# Side-chain swaps in a minibinder against an AraC/XylS-type protein

A tyrosine sits in a loop of the target, just before a helix bearing a histidine and two lysines. These residues belong to the binding site on an HTH AraC/XylS-type domain-containing protein from Bacteroidota, against which a 79-residue minibinder was modelled. All structures and effects on binding described here were computed, not measured.

Target sequence: MSHFSLHKGKSPEIQAFPHLIEFFRKKIQQVLPNSMPVKENQGLRIVFVLEGKFEWIIDNQSITVYPNDAVLVFPKQKFGGAKEMWDVGVVISISISPRFFSEEGELILGEWSSISEAEQRLIGKLLSLNKKPVLQNFKPLGEILQKLENEVFSNELGFKTRINHLLDEFLITTARQLSKQENQRRDFPQTFQKLDQILRGNLAHPWTVEEMAVIMGLGITAFTEKVKSYSGFSPLNYLINLRISEAIRLLKTTNISLTDIALDTGFYSSQHFSTTFKKLTGYTPGHYRKNE

Starting binder: DDDDVELTEEEEKFEELFDKIKDIDDKEERGEEIVKVLGELFKTADDKEKLRNDARKFARYMGGFTREEADELLERGER

A model of the two together, with the target as the first chain:
């Protein structure tokens, strides 16, 4: 299922769950003006990015969100697109209404939750102390949301109970991630954007992992671990994917020869460029230029 | 799996080598894999000067080695 949208008071699929305000998967294939205005958020919201890069605003703070990141938005925060519209990509979002949630971290979920009162208070405290809206590289949350999507449309034995259990798992998993991130030193995605920009500005250079680590102010081992955690790629593999991304842009926007594109994007031969391009895109560069 | 791009035997070896080393974090381990493949290639190469140039480019652009480090790998592999 590539798109669905469930809203409290409108969607029969969630009528049995008054604590579920909104649950949707949105596939955005083109940019539409005013499609995501900045407005007051209702409930406790998480937006998980499956595909694409999104630029959003939360309470006047601009953020950039990448695949497998999640964004946590609290009740009454102003949330929307940085240009008041959705970027191209795929997101899945859920918003729940606790019975009570205060700025001091008092959390009461409601009778639907099996989380103990003591654990609800701990979760509430972790949420209220959180100062960073982006939960980076949080694939387990995406997996829970996918299970919720499947269950909400299933109507199989026990689906109501399982949906509430998945909502509890969602809250517990979020709280555990918040506890881990509070111990992190710096916001790696913003620093990683600096690396990305420097690499894109000089792709023809034969970058070493050491050079990239120096740009990030990290030792090689820490740099490698963070790049893998953030991007899903080793540093060398990340660089190759970036080179192919630029090659695609050049193929679509210029008449530069395939040989020159290979050199300009840092491939050591036209043969390696063509092979790598086909592995990553499914097409040879020449075929891609003619048909795409 | 395989694409329909025609590669020389040396180019195929370099493609296989890259697929193996691109996810090896340890630089010394990446270097040892390169040296191993170069040793095989130098035994059968018709144009050893061309092979040296291609291997140096590979080590620098795909292996993440400096020019000096690439030269050291070539010396070890040719030996």
């Amino acid at each position: 299922m590539s798109h669905f949208s469930l809203h409290k008071g409108k969607s029969p699929e969630i009528q049995a769950f008054p604590h579920l305000i909104e649950f949707f998967r949105k596939k955005i294939q083109q940019v539409l003006p005013n499609s995501m205005p900045v407005k007051e958020n209702q409930g406790l919201r998480i937006v998980f990015v499956l595909e694409g890069k999104f630029e959003w605003i939360i309470d006047n703070q601009s953020i950039t969100v990448y695949p497998n990141d999640a964004v946590l938005v609290f009740p009454k925060q102003k949330f929307g697109g940085a240009k008041e519209m959705w970027d191209v990509g795929v997101v899945i979002s859920i918003s729940i209404s606790p019975r009570f949630f205060s700025e001091e971290g008092e959390l009461i979920l409601g009778e639907w939750s099996s989380i103990s009162e003591a654990e609800q208070r701990l979760i509430g405290k972790l949420l209220s102390l959180n100062k960073k809206p982006v939960l980076q590289n949080f694939k387990p949350l995406g997996e829970i949301l996918q299970k919720l999507e499947n269950e909400v449309f299933s109507n199989e034995l026990g689906f109501k109970t399982r949906i509430n259990h998945l909502l509890d798992e969602f809250l517990i998993t979020t709280a555990r991630q918040l506890s881990k991130q509070e111990n992190q030193r710096r916001d790696f995605p913003q620093t990683f954007q600096k690396l990305d920009q420097i690499l894109r500005g000089n792709l023809a250079h034969p970058w070493t992992v050491e050079e990239m680590a120096v740009i990030m102010g990290l030792g090689i081992t820490a740099f490698t671990e963070k790049v893998k955690s953030y991007s899903g790629f080793s540093p060398l593999n990340y660089l190759i994917n970036l080179r192919i991304s630029e090659a695609i842009r050049l193929l679509k926007t210029t008449n530069i020869s395939l040989t020159d594109i290979a050199l300009d994007t840092g491939f050591y031969s036209s043969q390696h460029f063509s092979t790598t391009f086909k592995k990553l895109t499914g097409y040879t560069p020449g075929h891609y230029r003619k048909n795409e | 799996d395989d694409d329909d791009v025609e590669l020389t035997e040396e180019e195929e070896k370099f493609e296989e080598l890259f697929d193996k080393i691109k996810d090896i974090d340890d630089k010394e381990e990446r270097g040892e894999e390169i040296v191993k493949v170069l040793g095989e290639l130098f035994k059968t190469a018709d144009d050893k000067e061309k092979l040296r140039n291609d291997a140096r480019k590979f080590a620098r652009y795909m292996g993440g080695f400096t020019r000096e480090e690439a030269d050291e790998l070539l010396e070890r592999g040719e030996r």

Each mutant was built on the baseline, meaning the best design so far, and compared with it. Swapped residues always belong to the binder, and the residues they touch belong to the target.

## Phe18Tyr and Gly63Trp

Phe18, in the binder's first helix, rested against the target's Ile240, while Gly63 in the third helix grazed Leu236. With tyrosine and tryptophan in their places, the mutant ranked far worse. No reliable bound arrangement emerged. The large indole may have found no room, or the added hydroxyl may have suited Ile240 poorly.

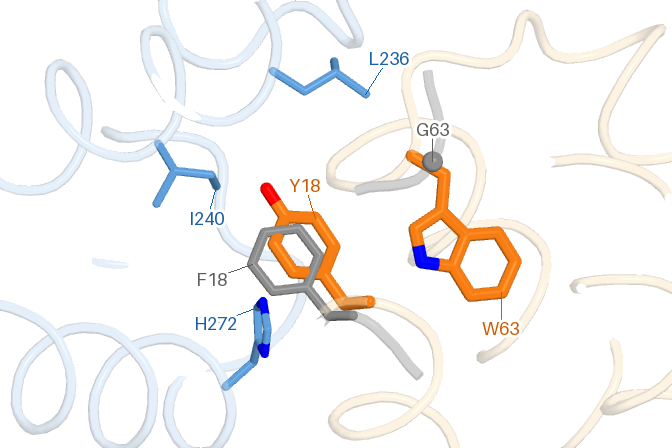
Phe18Tyr and Gly63Trp near Leu236, Ile240 and His272, with old side chains gray, new ones orange and target residues blue. These views use one predicted model apiece and draw its polar contacts as dashes; the description keeps to bonds found in a majority of the models.

## Arg60Lys

Arg60, in the third helix, lay against the target's Pro206. Changing it to lysine left the ranking essentially unchanged. Lysine made the same contact, which suggests that arginine's guanidinium group offered nothing special there.

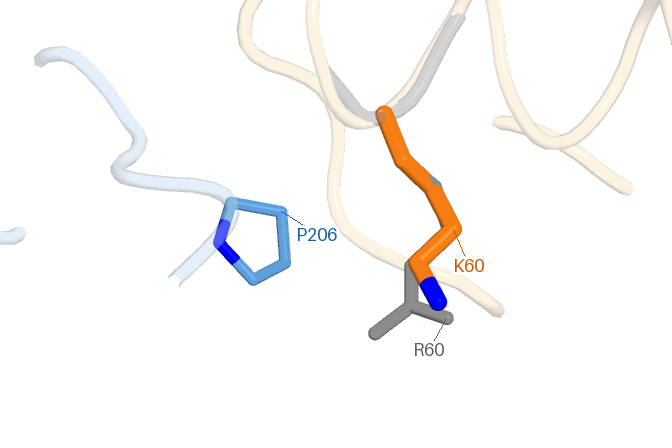
Arg60Lys beside the target's Pro206.

## Leu7Arg and Arg60Glu

Leu7, in the N-terminal loop, brushed Gln271 and Thr275, and its swap was paired with a charge reversal at Arg60, over Pro206. The predicted effect was neutral. Arg7 only skimmed Thr275, and Glu60 skimmed Pro206 and Trp207. Position 60 thus appeared to tolerate either charge.

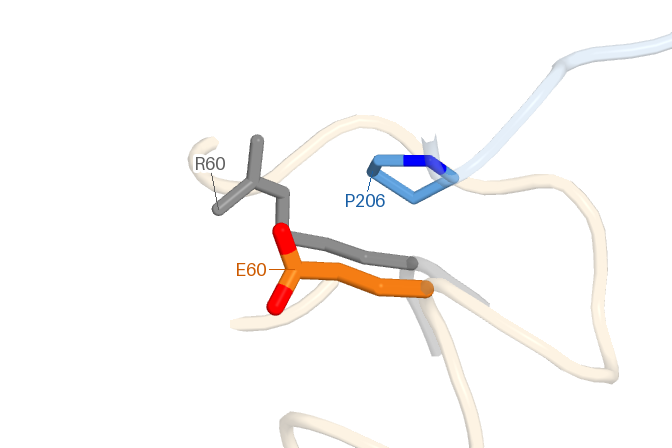
Arg60Glu next to the target's Pro206.

## Asp3Trp and Glu15His

Asp3 had no consistent partner, whereas Glu15, in the first helix, hydrogen-bonded to His272, lay against Thr275 and formed a salt bridge with Lys279. The mutant performed about as well as the baseline in silico. His15 kept only the Thr275 contact, but Trp3 reached Leu258 and the binder's Asp1 paired with Lys290. Gains and losses may have cancelled.

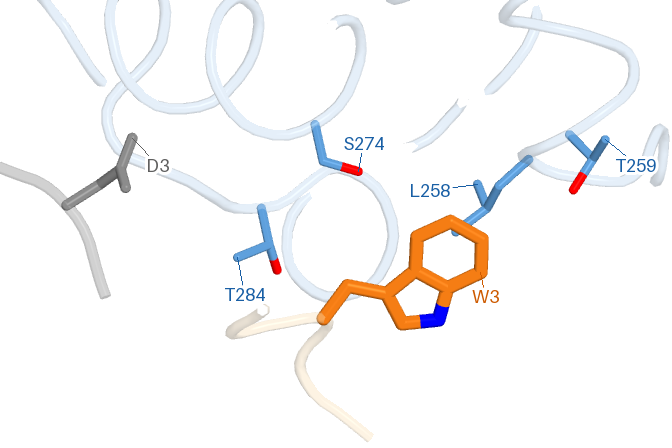
Asp3Trp near Leu258, Thr259, Ser274 and Thr284, with the old binder laid onto the new pose.

## Lys22Ile

Lys22, late in the first helix, touched Asn237 and made a backbone hydrogen bond to Ser234. Isoleucine was predicted to stabilize the complex greatly, and this mutant became the baseline.

Ile22 preserved both interactions and added packing against Leu236, while the binder's Asp23 gained a hydrogen bond to Ser234. The lysine had formed no salt bridge with the target, so a branched hydrocarbon probably made better use of the nonpolar surface nearby. Because the swap came alone, the gain could be assigned to it.

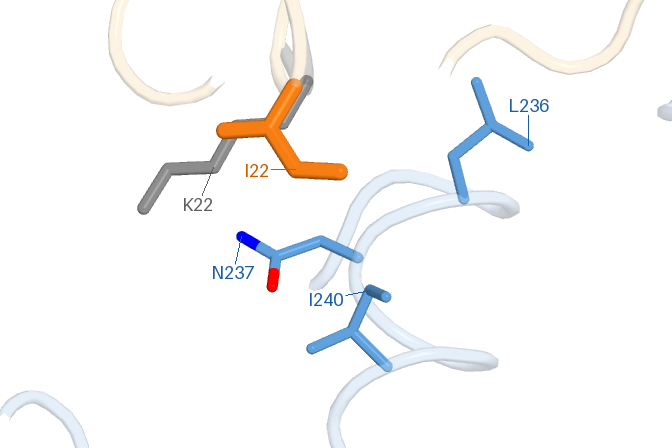
Lys22Ile among the target's Leu236, Asn237 and Ile240.

## Arg60Lys and Phe65Tyr

Arg60 leaned on Pro206, and Phe65, in the loop after the third helix, lightly touched Thr208. Swapping both gave a mutant that was inferior by the score. Lys60 and Tyr65 made the same contacts as their predecessors, so these offered no explanation. Since Arg60Lys alone had been neutral on the earlier baseline, the tyrosine was the likelier cause.

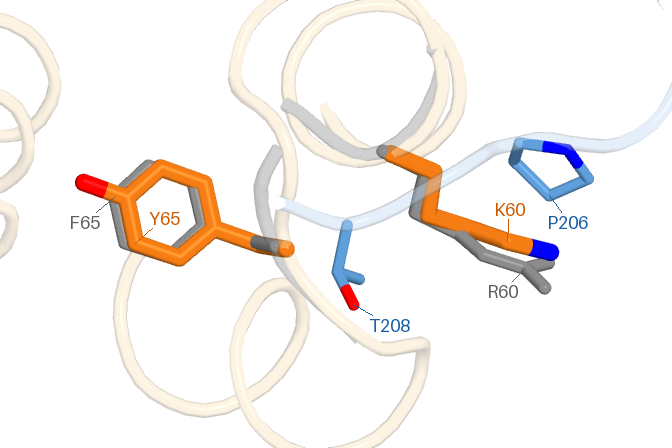
Arg60Lys and Phe65Tyr with the target's Pro206 and Thr208.

## Asp23Thr and Asp25His

Both aspartates sat in the loop after the first helix. Asp23 hydrogen-bonded to Ser234 and Asn237, and Asp25 touched Thr224 and formed a salt bridge with Lys228. The predicted effect of replacing them was strongly negative.

Thr23 found no lasting partner, and Ile22 lost its backbone bond to Ser234. His25 lay against Lys228 and Ser234 without a salt bridge. Removing both carboxylates plausibly loosened this loop's hold.

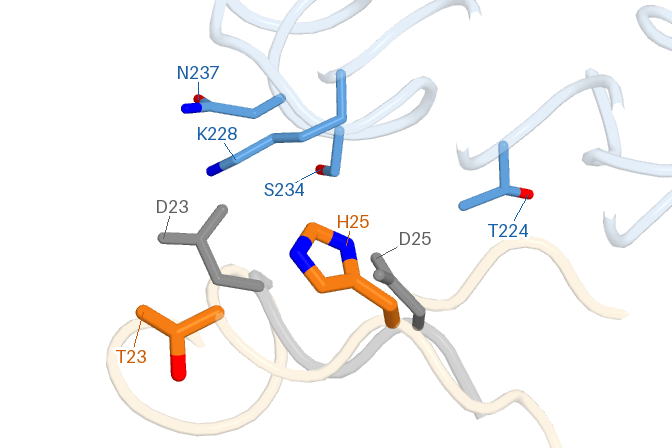
Asp25His and Asp23Thr facing Thr224, Lys228, Ser234 and Asn237.

## Glu15Asp and Asp23Glu

Here Glu15, on His272 and Thr275, was shortened, and Asp23, on Ser234 and Asn237, was lengthened. The mutant ranked level with the baseline. Asp15 hydrogen-bonded to Thr275 and formed a salt bridge with Lys279. Glu23 merely brushed Asn237, and Ile22 again lost its bond to Ser234. Those hydrogen bonds therefore seemed dispensable, at least when both charges were kept and Asp15 could compensate.

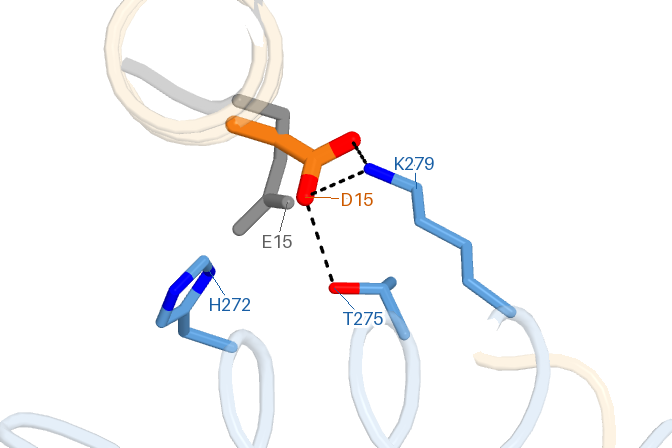
Glu15Asp near the target's His272, Thr275 and Lys279.

## Tyr61Leu and Met62Gln

In the third helix, Tyr61 lay against Pro206, Gly266 and Tyr268, with its backbone hydrogen-bonded to Arg243. Met62 touched Ile240, Phe267, Tyr268 and His272. The double mutant outperformed the baseline in silico, and both swaps were carried forward.

Leu61 retained all of the tyrosine's partners, so an aromatic ring seemed unnecessary. Gln62 gave up Ile240 and Phe267 but hydrogen-bonded to the backbone of Gly266 and Tyr268, and the binder's Phe14 gained contact with Tyr268. Loops often leave backbone groups available, and an amide can satisfy them as methionine cannot. That is a plausible reason, although neither swap was tested alone.

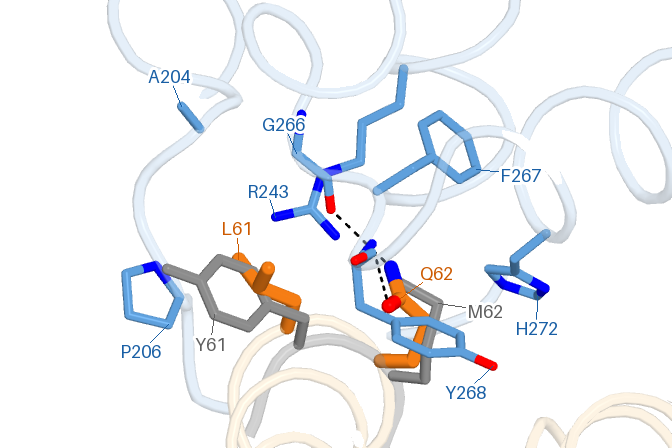
Met62Gln and Tyr61Leu amid Ala204, Pro206, Arg243, Gly266, Phe267, Tyr268 and His272.

## Phe18Met and Lys27Ala

Phe18 touched Ile240 and His272, and Lys27, in the second helix, formed a salt bridge with Glu210. Together, the swaps were predicted to destabilize the complex. Met18 held only His272, although Ile22 picked up Ile240, and Ala27 had no stable contact. The missing ring, the missing charge pair or both could have been responsible.

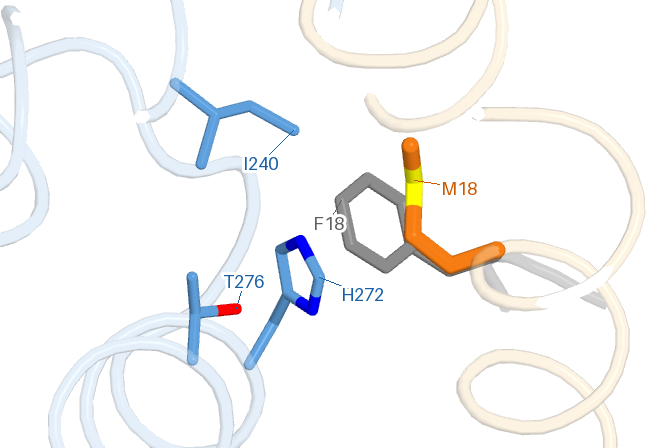
Phe18Met beside the target's Ile240, His272 and Thr276.

## Glu11His and Glu15Arg

One helical turn apart, Glu11 rested on Gln271 while Glu15 engaged His272, Thr275 and Lys279. This mutant ranked far below the baseline. His11 stayed on Gln271, but Arg15 kept only Thr275, and the binder's Asp4 lost its salt bridge to Lys278. Histidine at position 15 had shed similar contacts in a neutral mutant, so placing a positive charge near the target's lysines may have been the greater problem. Glu11His could also have contributed.

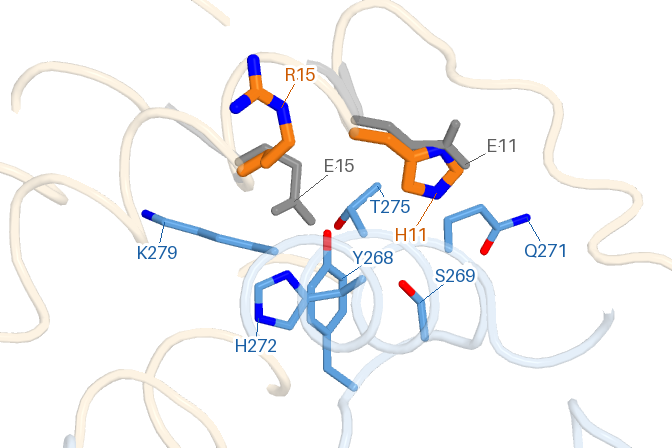
Glu15Arg and Glu11His near Tyr268, Ser269, Gln271, His272, Thr275 and Lys279.

## Asp3Ser and Lys57Val

In this baseline, Asp3 lay against Thr284 and His287 and hydrogen-bonded to the latter's backbone. Lys57, in the third helix, touched Tyr268. With serine and valine, the design badly underperformed in silico.

Ser3 only grazed Thr284. Val57 still reached Tyr268, but Leu61 lost Gly266. Valine favors helices less than lysine does and may have disturbed this one. The lost Asp3 contacts might also have mattered, though tryptophan had been tolerated there before they formed.

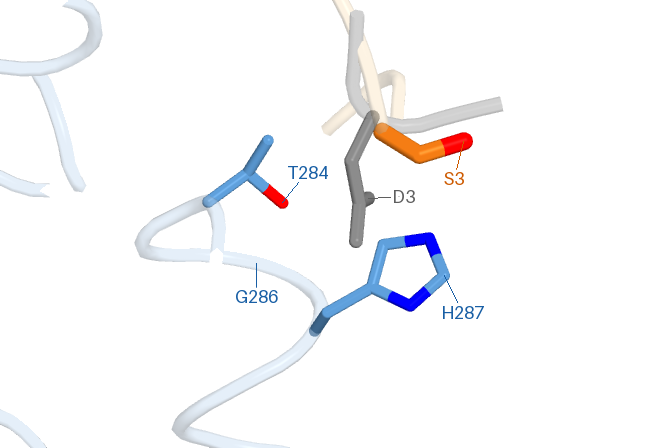
Asp3Ser near the target's Thr284, Gly286 and His287.

## Glu15Gly and Gln62Ile

These swaps removed the side chain that engaged His272, Thr275 and Lys279, along with the amide bonded to the Gly266 and Tyr268 backbone. The predicted effect was negative. Gly15 made only a backbone hydrogen bond to Lys279, and Ile62 touched only His272. Isoleucine cannot reproduce the amide's bonds, and glycine tends to weaken helices, so either could explain the decline.

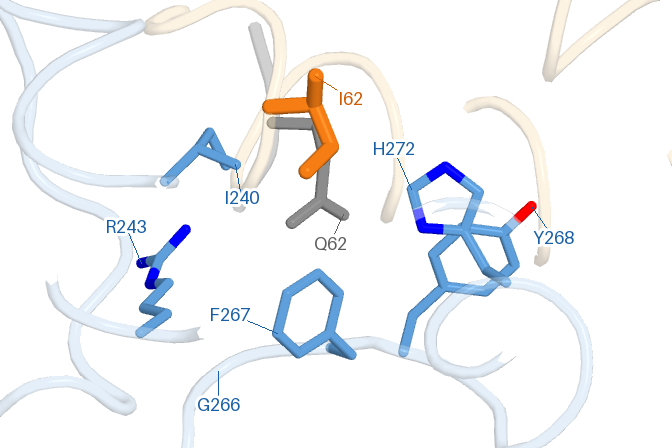
Gln62Ile among Ile240, Arg243, Gly266, Phe267, Tyr268 and His272.

## Asp23His and Phe65Arg

Asp23 was bonded to Ser234 and Asn237, and Phe65 had only a glancing contact with Thr208. By the score, the mutant was inferior. His23 made no persistent contact, Ile22 lost its Ser234 bond, and Arg65 remained marginal. Glu23 had lost the same bonds in a neutral mutant, so the missing negative charge or the swap at position 65 may have mattered more.

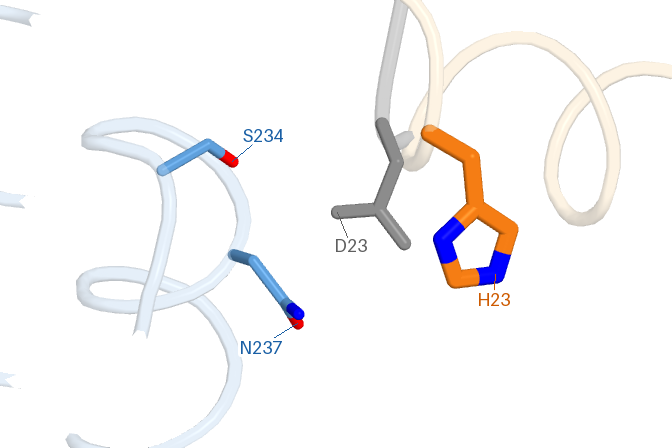
Asp23His beside the target's Ser234 and Asn237.

## Gln62Tyr and Gly63Leu

Gln62 was hydrogen-bonded to the target's loop at Gly266 and Tyr268, and Gly63 just reached Leu236. Enlarging both ranked far worse. The complex could not be modelled with confidence, as had happened with tryptophan at position 63. The repetition suggests little room there, although each case included a second swap.

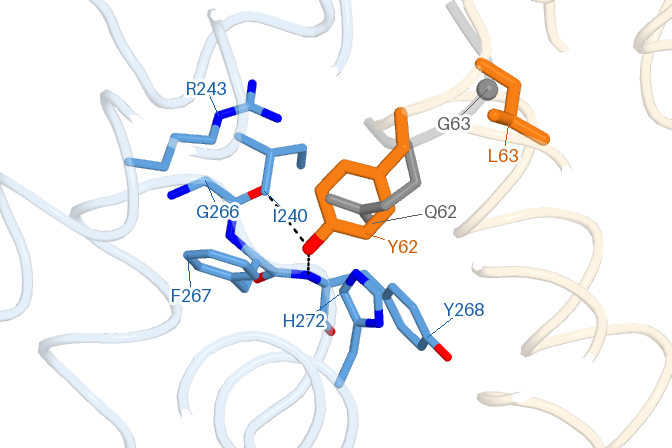
Gln62Tyr and Gly63Leu near Ile240, Arg243, Gly266, Phe267, Tyr268 and His272.

## Arg30Lys

Arg30, in the second helix, lay against the target's Leu236. The lysine mutant underperformed the baseline in silico. Lys30 hardly reached Leu236, so arginine's length and flat guanidinium group probably covered it better. Preserving the charge was not enough.

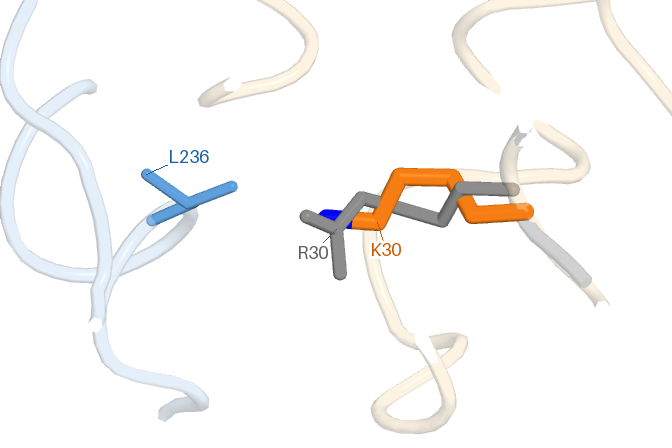
Arg30Lys next to the target's Leu236.

## What the target wants from a binder

The best design carried Lys22Ile, Tyr61Leu and Met62Gln. It ranked far better than the start, and its interface was predicted with confidence.

Final binder: DDDDVELTEEEEKFEELFDKIIDIDDKEERGEEIVKVLGELFKTADDKEKLRNDARKFARLQGGFTREEADELLERGER

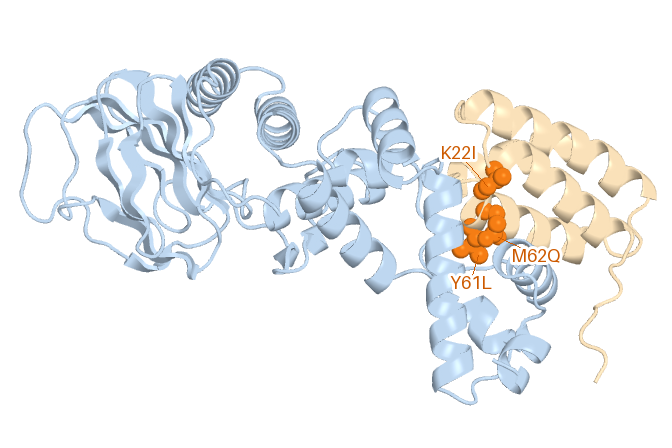
The whole final complex, with the target pale blue, the binder pale orange and side chains that differ from the start as orange spheres.

The predictions favor nonpolar cover for the target's Leu236 and Ile240, supplied by the binder's Ile22 and Phe18, with Arg30 alongside. The evidence was clearest at positions 22 and 30, each changed alone. At the target's Tyr268 loop, they favor Leu61 for packing together with Gln62 for backbone hydrogen bonds, flanked by Phe14, Lys57 and Phe58.

Around these patches, the favored design matched charges: Asp4 with the target's Lys278, Glu15 and Asp19 with Lys279, Asp25 with Lys228, and Lys27 with Glu210. An acidic residue also seemed preferable at position 23, whereas position 60 was permissive.

The predictions argue against lysine at position 22 or 30. More tentatively, since these swaps came in pairs, they discourage bulk at position 63, a positive charge at 15, valine at 57, and replacing Phe18 or Phe65.